# Substitutions in a minibinder designed against an Erysipelotrichaceae phosphoesterase

The starting design is an 84-residue minibinder with no reliably modelled position on its target, a phosphoesterase from an Erysipelotrichaceae bacterium. All structures and binding outcomes here are computed predictions, not measurements.

Target sequence: MKQILVLSDTHGRNSVHQELRKLYPNAEAYLHCGDSESPASELDGFVSVKGNNDMYYDYPAQIILDLDGVRILLIHGHQYPMYHMVERLIQKAKEEECQLVLYGHSHVFKVTREEGITLVNPGSIHHNRDASLPTYALITLNKGEITVERKEYPWPEKKRKWF

Starting binder: QRRSLDDFTVIIDVVDNDNKRVVARFEITLADFLRLRRRSRRRGDFNPFAPLLALAASGDYRLIIRFSGENRPIARLDPRRLRQ

In silico complex, binder last:
């Protein structure tokens, strides 16, 4: 049984990386689906791809990983037409023989299961379009089964000092 | 015919030496790859692939680097002996 921590669209909010590594210190992988707007050194070891707002940063356009017998496509998704992004990601996953797709871009937490392929958008650490709290995903791989948990990330409150 | 560094895609495969499986694959433009190399050299031991190699690092691996669409590698590297 292996766990993968997945987040996306952090847009310069980098404290989350360290906080989630502390919360899940035994995760097998820490993955970022792009639009960090930060250099890799600020991601506390999260492996990331290039999003549409990462023009000045040098990330791979996509990454394919084989983890616990599951072949994973990590890609931001902005490379495809907006109207058909999920459909195009399914086609890409078939071409690359991937069973799990991790993507971002839309800022909407979504799990799609089609044709033996699981697609996960963990939503945004910065701002979700549906006005929900920021989100990330905890994914469990177990003997080829893929379980996805939606997690909320409430930003830490800054406490006022009182006299 | 236009040619820019962004027109070339570099594929980097992480291959398990024992079973020859590709356990990870990066796709990056040549422009971004060269910029990462320059930035790494100026800052010392920064290896932009180090977090991904750590995912695979308990095994005996090699890196195979090639252009997209070409089978012939342009480099074969031992990730444990990456130059700085």
């Amino acid at each position: 049984m292996k766990q993968i921590l997945v987040l996306s669209d952090t847009h310069g909010r980098n404290s989350v990386h360290q906080e989630l590594r502390k919360l899940y210190p035994n995760a097998e992988a820490y993955l970022h689906c792009g639009d960090s707007e930060s250099p890799a050194s600020e991601l506390d070891g999260f492996v990331s791809v290039k999003g549409n707002n990462d023009m000045y940063y040098d990330y791979p356009a996509q990454i394919i990983l084989d983890l616990d017998g599951v072949r994973i496509l990590l890609i931001h998704g902005h490379q495809y037409p907006m109207y058909h992004m999920v459909e195009r990601l399914i086609q890409k996953a078939k071409e690359e023989e991937c069973q799990l797709v991790l993507y971002g871009h839309s800022h909407v937490f979504k799990v799609t299961r089609e044709e033996g392929i699981t697609l996960v958008n963990p939503g945004s650490i910065h701002h979700n379009r549906d006005a929900s709290l920021p989100t990330y995903a905890l994914i469990t791989l177990n003997k080829g089964e893929i379980t996805v948990e939606r997690k909320e990330y409430p930003w830490p409150e800054k406490k006022r000092k009182w006299f | 015919q236009r040619r820019s560094l962004d027109d070339f895609t570099v594929i980097i495969d992480v291959v398990d030496n024992d079973n020859k499986r590709v356990v990870a694959r990066f796709e990056i433009t040549l422009a971004d790859f060269l910029r990462l190399r320059r930035r790494s050299r100026r800052r010392g031991d920064f290896n932009p692939f180090a977090p991904l190699l750590a995912l695979a690092a308990s095994g005996d691996y090699r890196l195979i680097i090639r252009f997209s669409g070409e089978n012939r590698p342009i480099a074969r590297l031992d990730p444990r002996r990456l130059r700085q």

Each variant is built on and compared with the reference, the best design up to that point.

## F26→L

F26 lies in the binder's second strand and, without a settled pose, has no assignable contacts. Under F26→L, predicted binding improves, and the variant becomes the reference. A defined complex emerges, with L26 against target P60 and I63. The smaller, more flexible leucine may fit this nonpolar patch better than an aromatic ring.

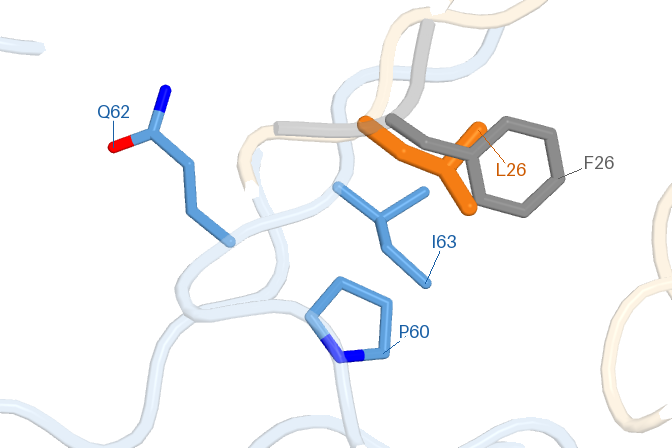
F26→L beside target P60, Q62 and I63, with the old side chain gray, the new one orange and target residues blue. Only one of the repeated predictions is pictured each time, with dashes for its possible hydrogen bonds; the text follows the consensus of the predictions, so the two can differ.

## R21→N + R25→Q

Binder loop residue R21 forms a salt bridge with target D66. Strand residue R25 makes a backbone hydrogen bond with target I64 and lies near the like charge of target R71. Upon R21→N + R25→Q, the complex is predicted to form less readily, and the reference stands.

N21 has no lasting contact, and the pose moves: the backbone of Q25 now pairs with target D66, and that of binder E27 with target I64 in place of A61. Losing the salt bridge may let the strand slip out of register, although neither substitution is tested alone.

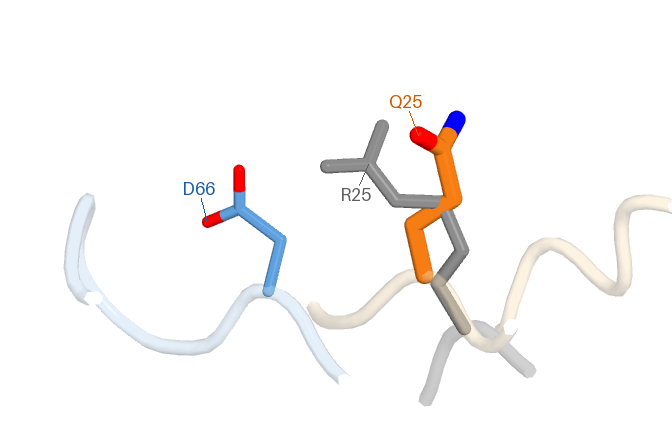
R25→Q near target D66, with the old binder superposed on the new pose.

## D32→E + P51→F

D32, in the binder's first helix, forms a salt bridge with target K50 while sitting near the like-charged target D58. P51, in the second helix, rests on target G45. The D32→E + P51→F variant is predicted to bind far worse and is dropped. No credible pose remains. A longer acid could misplace the charge, or phenylalanine could be too bulky against the target's glycine.

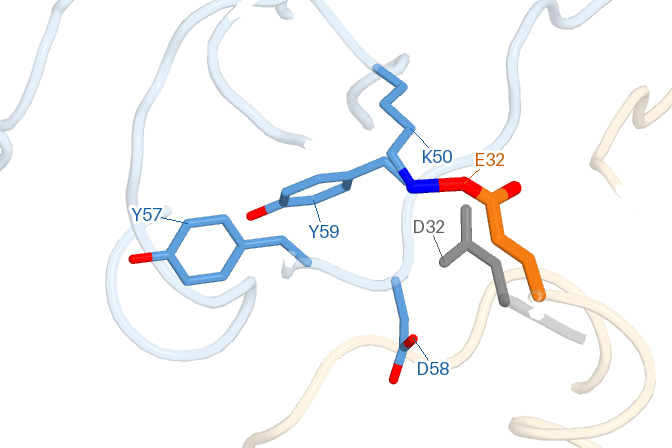
D32→E with target K50, Y57, D58 and Y59.

## R25→Q + I28→M

Binder R25 pairs its backbone with target I64, close to target R71, while I28 on the same strand lies against target Y59 and P60. With R25→Q + I28→M, the design is modelled as a tighter binder and becomes the reference.

Q25 keeps the backbone bond without placing a positive charge near target R71, and M28 contacts target P60 only. Relief of repulsion is plausible, but methionine may contribute too. Since Q25 is acceptable here, the earlier setback more likely involves R21→N.

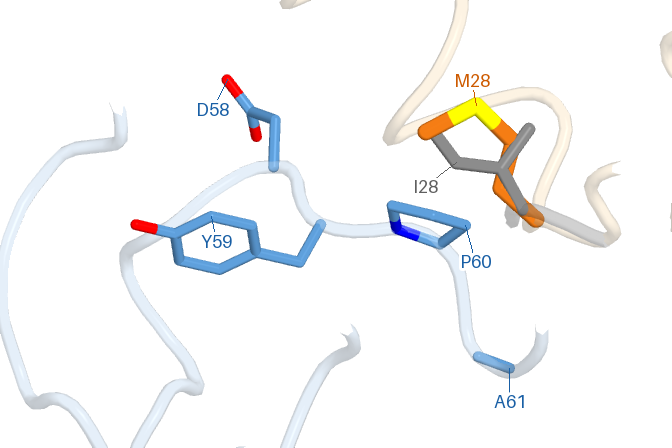
I28→M with target D58, Y59, P60 and A61.

## E27→N + M28→F

Binder E27 makes backbone hydrogen bonds with target A61 and Q62 and packs against the latter; M28 touches target P60. The predicted interaction suffers with E27→N + M28→F, so neither is kept.

N27 preserves the contacts of E27, F28 additionally reaches target Y59, and binder R21 regains its salt bridge with target D66, which had lapsed in the reference. These contacts do not explain the decline.

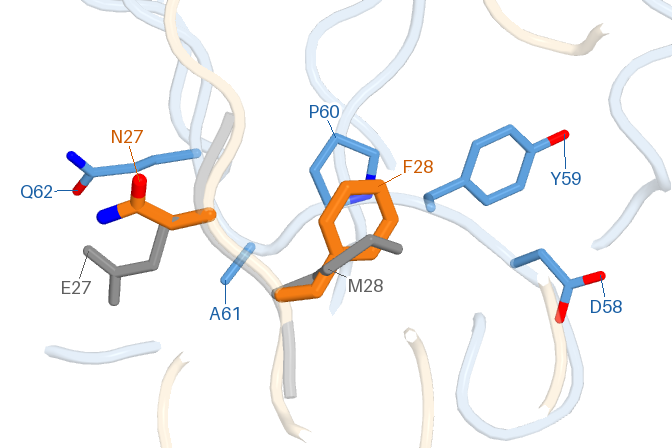
E27→N + M28→F alongside target D58 through Q62.

## P48→F

P48 sits in a binder loop and makes no consistent contact with the target. Under P48→F, binding is predicted to strengthen, and this variant is the new reference. F48 lies against target A40, Y59 and P60, and the salt bridge from binder R21 to target D66 returns. The ring probably covers nonpolar surface that proline cannot reach.

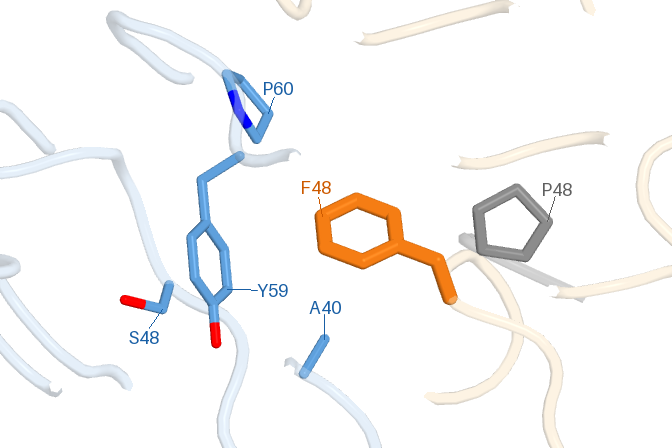
P48→F among target A40, S48, Y59 and P60.

## N47→S + P51→A

Binder loop residue N47 has no persistent target contact, whereas P51 rests on target G45 and V47. Upon N47→S + P51→A, the modelled complex forms far less readily, and the reference is unchanged.

S47 reaches target S41, but A51 loses its hold. Binder F46 leaves target A40 and S41, and binder D32 no longer packs against target D58. Proline may both supply a compact contact and hold the neighbouring loop in shape, though N47→S could share the blame.

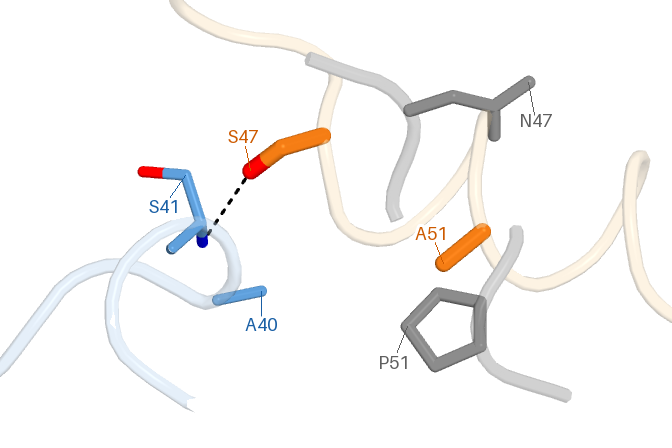
N47→S + P51→A near target A40 and S41, with the old binder superposed on the new pose.

## R35→G

R35, in the binder's first helix, lies against target D58 and forms a salt bridge with it. The R35→G variant is predicted to bind better and is kept as the reference. G35 only grazes target D58, while binder D32 gains contact with target Y59. Removing the long side chain may let the helix settle more favorably, but the contacts do not fully account for a gain that costs a salt bridge.

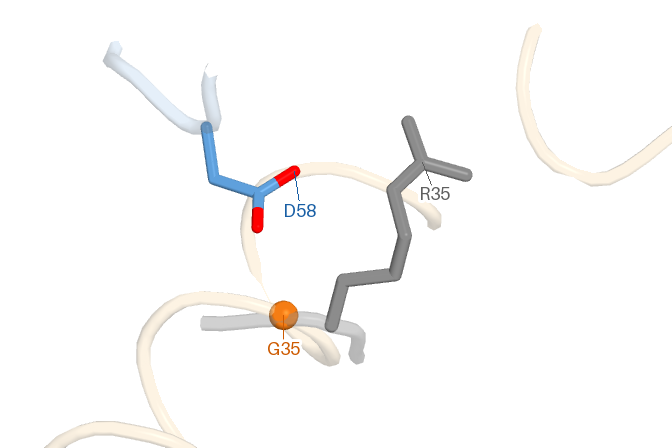
R35→G beside target D58.

## A31→R

A31, in the same binder helix, makes only marginal contact with target D58. With A31→R, the design is expected to bind about as tightly as the reference, which is retained. R31 is equally peripheral and forms no salt bridge, which probably explains why the added charge brings nothing.

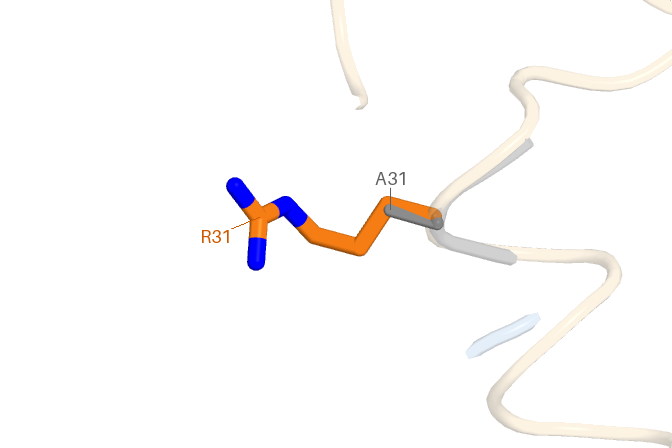
A31→R, with no target residue close enough to draw.

## E27→S + F46→Y + P51→G

Binder E27 pairs with the backbone of target A61 and Q62, loop residue F46 covers target A40 and S41, and P51 meets target G45 and V47. The predicted interaction suffers severely with E27→S + F46→Y + P51→G, and all are discarded.

The binder no longer adopts a dependable pose. Glycine would remove both the rigidity and the packing of proline, consistent with the other variants that replace P51. However, the shorter serine or the added tyrosine hydroxyl could also be responsible.

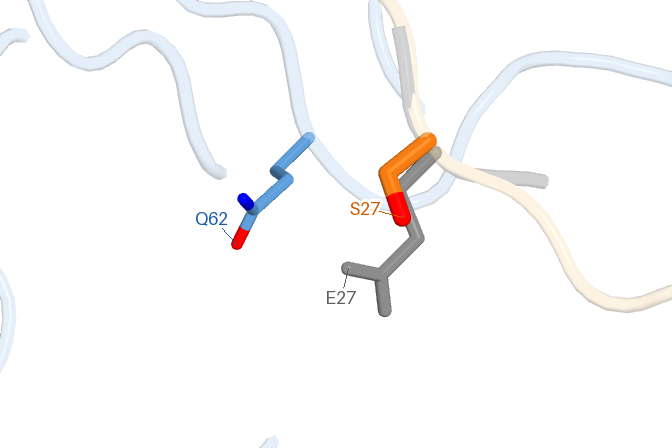
E27→S beside target Q62.

## L5→I

L5 lies in a loop near the binder's N terminus, without stable target contact. Under L5→I, predicted binding is essentially unaffected, and the reference stays. I5 also remains off the interface, where exchanging similar side chains presumably matters little.

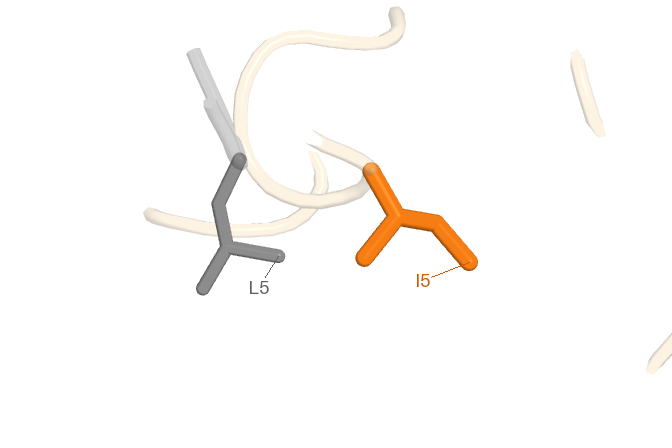
L5→I, with the old binder superposed on the new pose and no target residue close enough to draw.

## L36→A

L36, in the binder's first helix, packs against target D58. Upon L36→A, the complex is predicted to form much less readily, so leucine stays. A36 scarcely reaches target D58; binder D32 also loses target Y59, and binder F48 loses target A40. The bulk of leucine appears to support packing beyond its own contact.

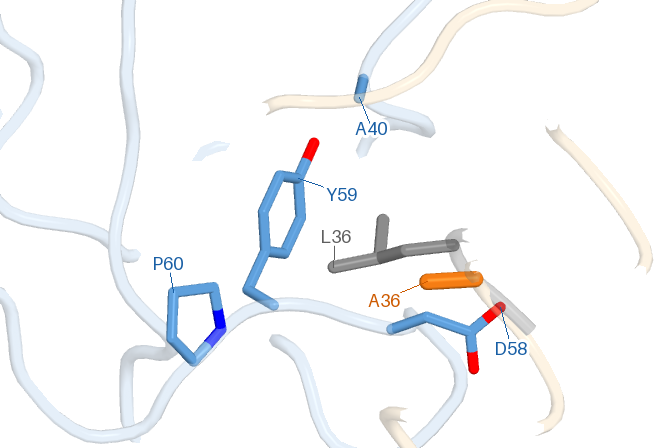
L36→A with target A40, D58, Y59 and P60.

## L26→I + F48→M

Binder L26 contacts target P60 and I63, and F48 now lies against target A40 and P60. The L26→I + F48→M variant is predicted to bind worse and is set aside.

I26 keeps the same partners, while M48 touches target A40 and Y59. Binder F49 and L52 gain target P60 and I63, respectively, but binder D32, L36 and F46 lose packing against target Y59, D58 and A40. Side-chain shape seems to matter beyond hydrophobicity, though either substitution could drive the rearrangement.

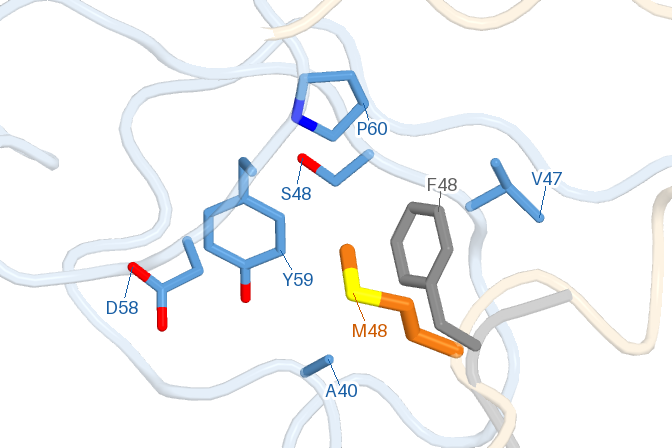
F48→M with target A40, V47, S48, D58, Y59 and P60.

## L36→N

Binder L36 again starts against target D58. With L36→N, the design is modelled as a far looser binder, and the reference holds. N36 hardly touches target D58, binder D32 loses target Y59, and binder F46 leaves target A40 and S41. Together with the alanine variant, this suggests that the position needs a sizeable nonpolar side chain despite its charged neighbour.

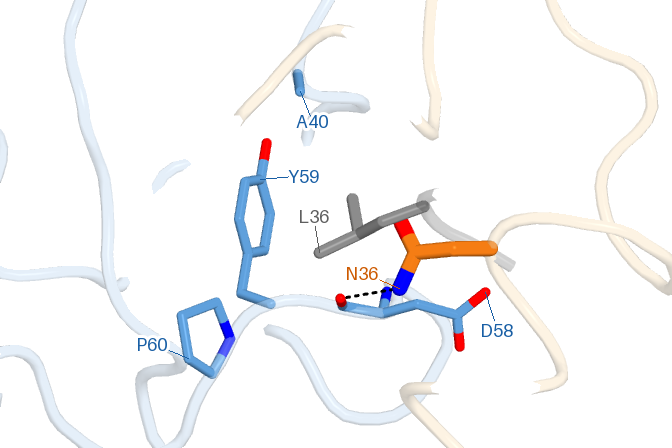
L36→N with target A40, D58, Y59 and P60.

## A24→M

A24, in the binder's second strand, lightly brushes target I64 and L65. The predicted interaction suffers greatly with A24→M, which is not carried forward. M24 packs against target I63 and L65, but binder D32, F46 and F48 lose contact with target Y59, S41 and A40, respectively. The larger side chain may act as a wedge, gaining local contact while lifting the binder elsewhere.

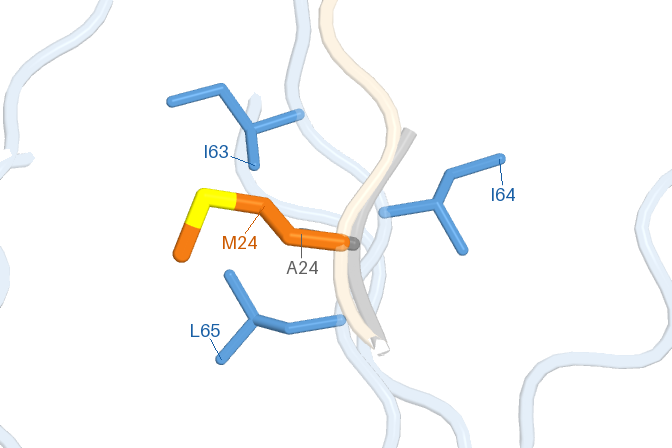
A24→M beside target I63, I64 and L65.

## K20→R + L55→I + A56→F

Binder K20, in a loop, and A56, in the second helix, have no sustained target contacts. L55 only skims target E28, L65 and L67. Under K20→R + L55→I + A56→F, predicted binding improves, and the variant becomes the reference.

I55 packs against target A29 and L67, F56 grazes target L65 and D66, and R20 stays unengaged. Binder A24 settles onto target L65 and binder F48 onto target Y59, which binder D32 releases. Closer nonpolar packing by the second helix is a reasonable explanation, but no single substitution can be credited.

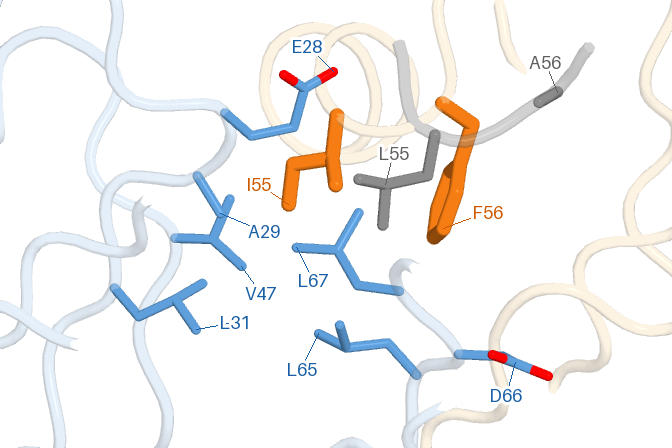
L55→I + A56→F with target E28, A29, L31, V47, L65, D66 and L67.

## The final design

The best design carries K20→R + R25→Q + F26→L + I28→M + R35→G + P48→F + L55→I + A56→F. It is predicted to bind far better than the starting design, with a confidently modelled interface.

Final binder: QRRSLDDFTVIIDVVDNDNRRVVAQLEMTLADFLGLRRRSRRRGDFNFFAPLLAIFASGDYRLIIRFSGENRPIARLDPRRLRQ

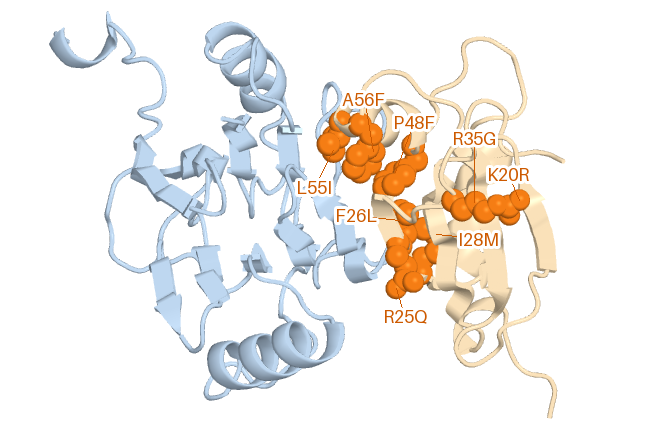
The final complex, with the target pale blue, the binder pale orange and side chains that differ from the start as orange spheres.

## What the target favors

The predictions favor a binder strand that pairs, through the backbone of V23, Q25 and E27, with target D66, I64, Q62 and A61. Along it they prefer a small residue at binder position 24, leucine at 26 against target P60 and I63, and possibly a neutral residue at 25 with methionine at 28.

Nonpolar side chains carry much of the remaining interface: binder L36 against target D58, aromatic F46 and F48 around target A40, P51 and L52 over target V47, and I55 against target A29 and L67. Salt bridges join binder R21, D32 and R39 to target D66, K50 and D58, respectively, yet glycine is preferred to arginine at binder position 35.

The predictions argue against bulk at binder position 24 and against small or polar residues at 36. Replacing P51 also looks risky, although it is only ever changed alongside other residues. A new local contact is worth little if it unseats the packing elsewhere.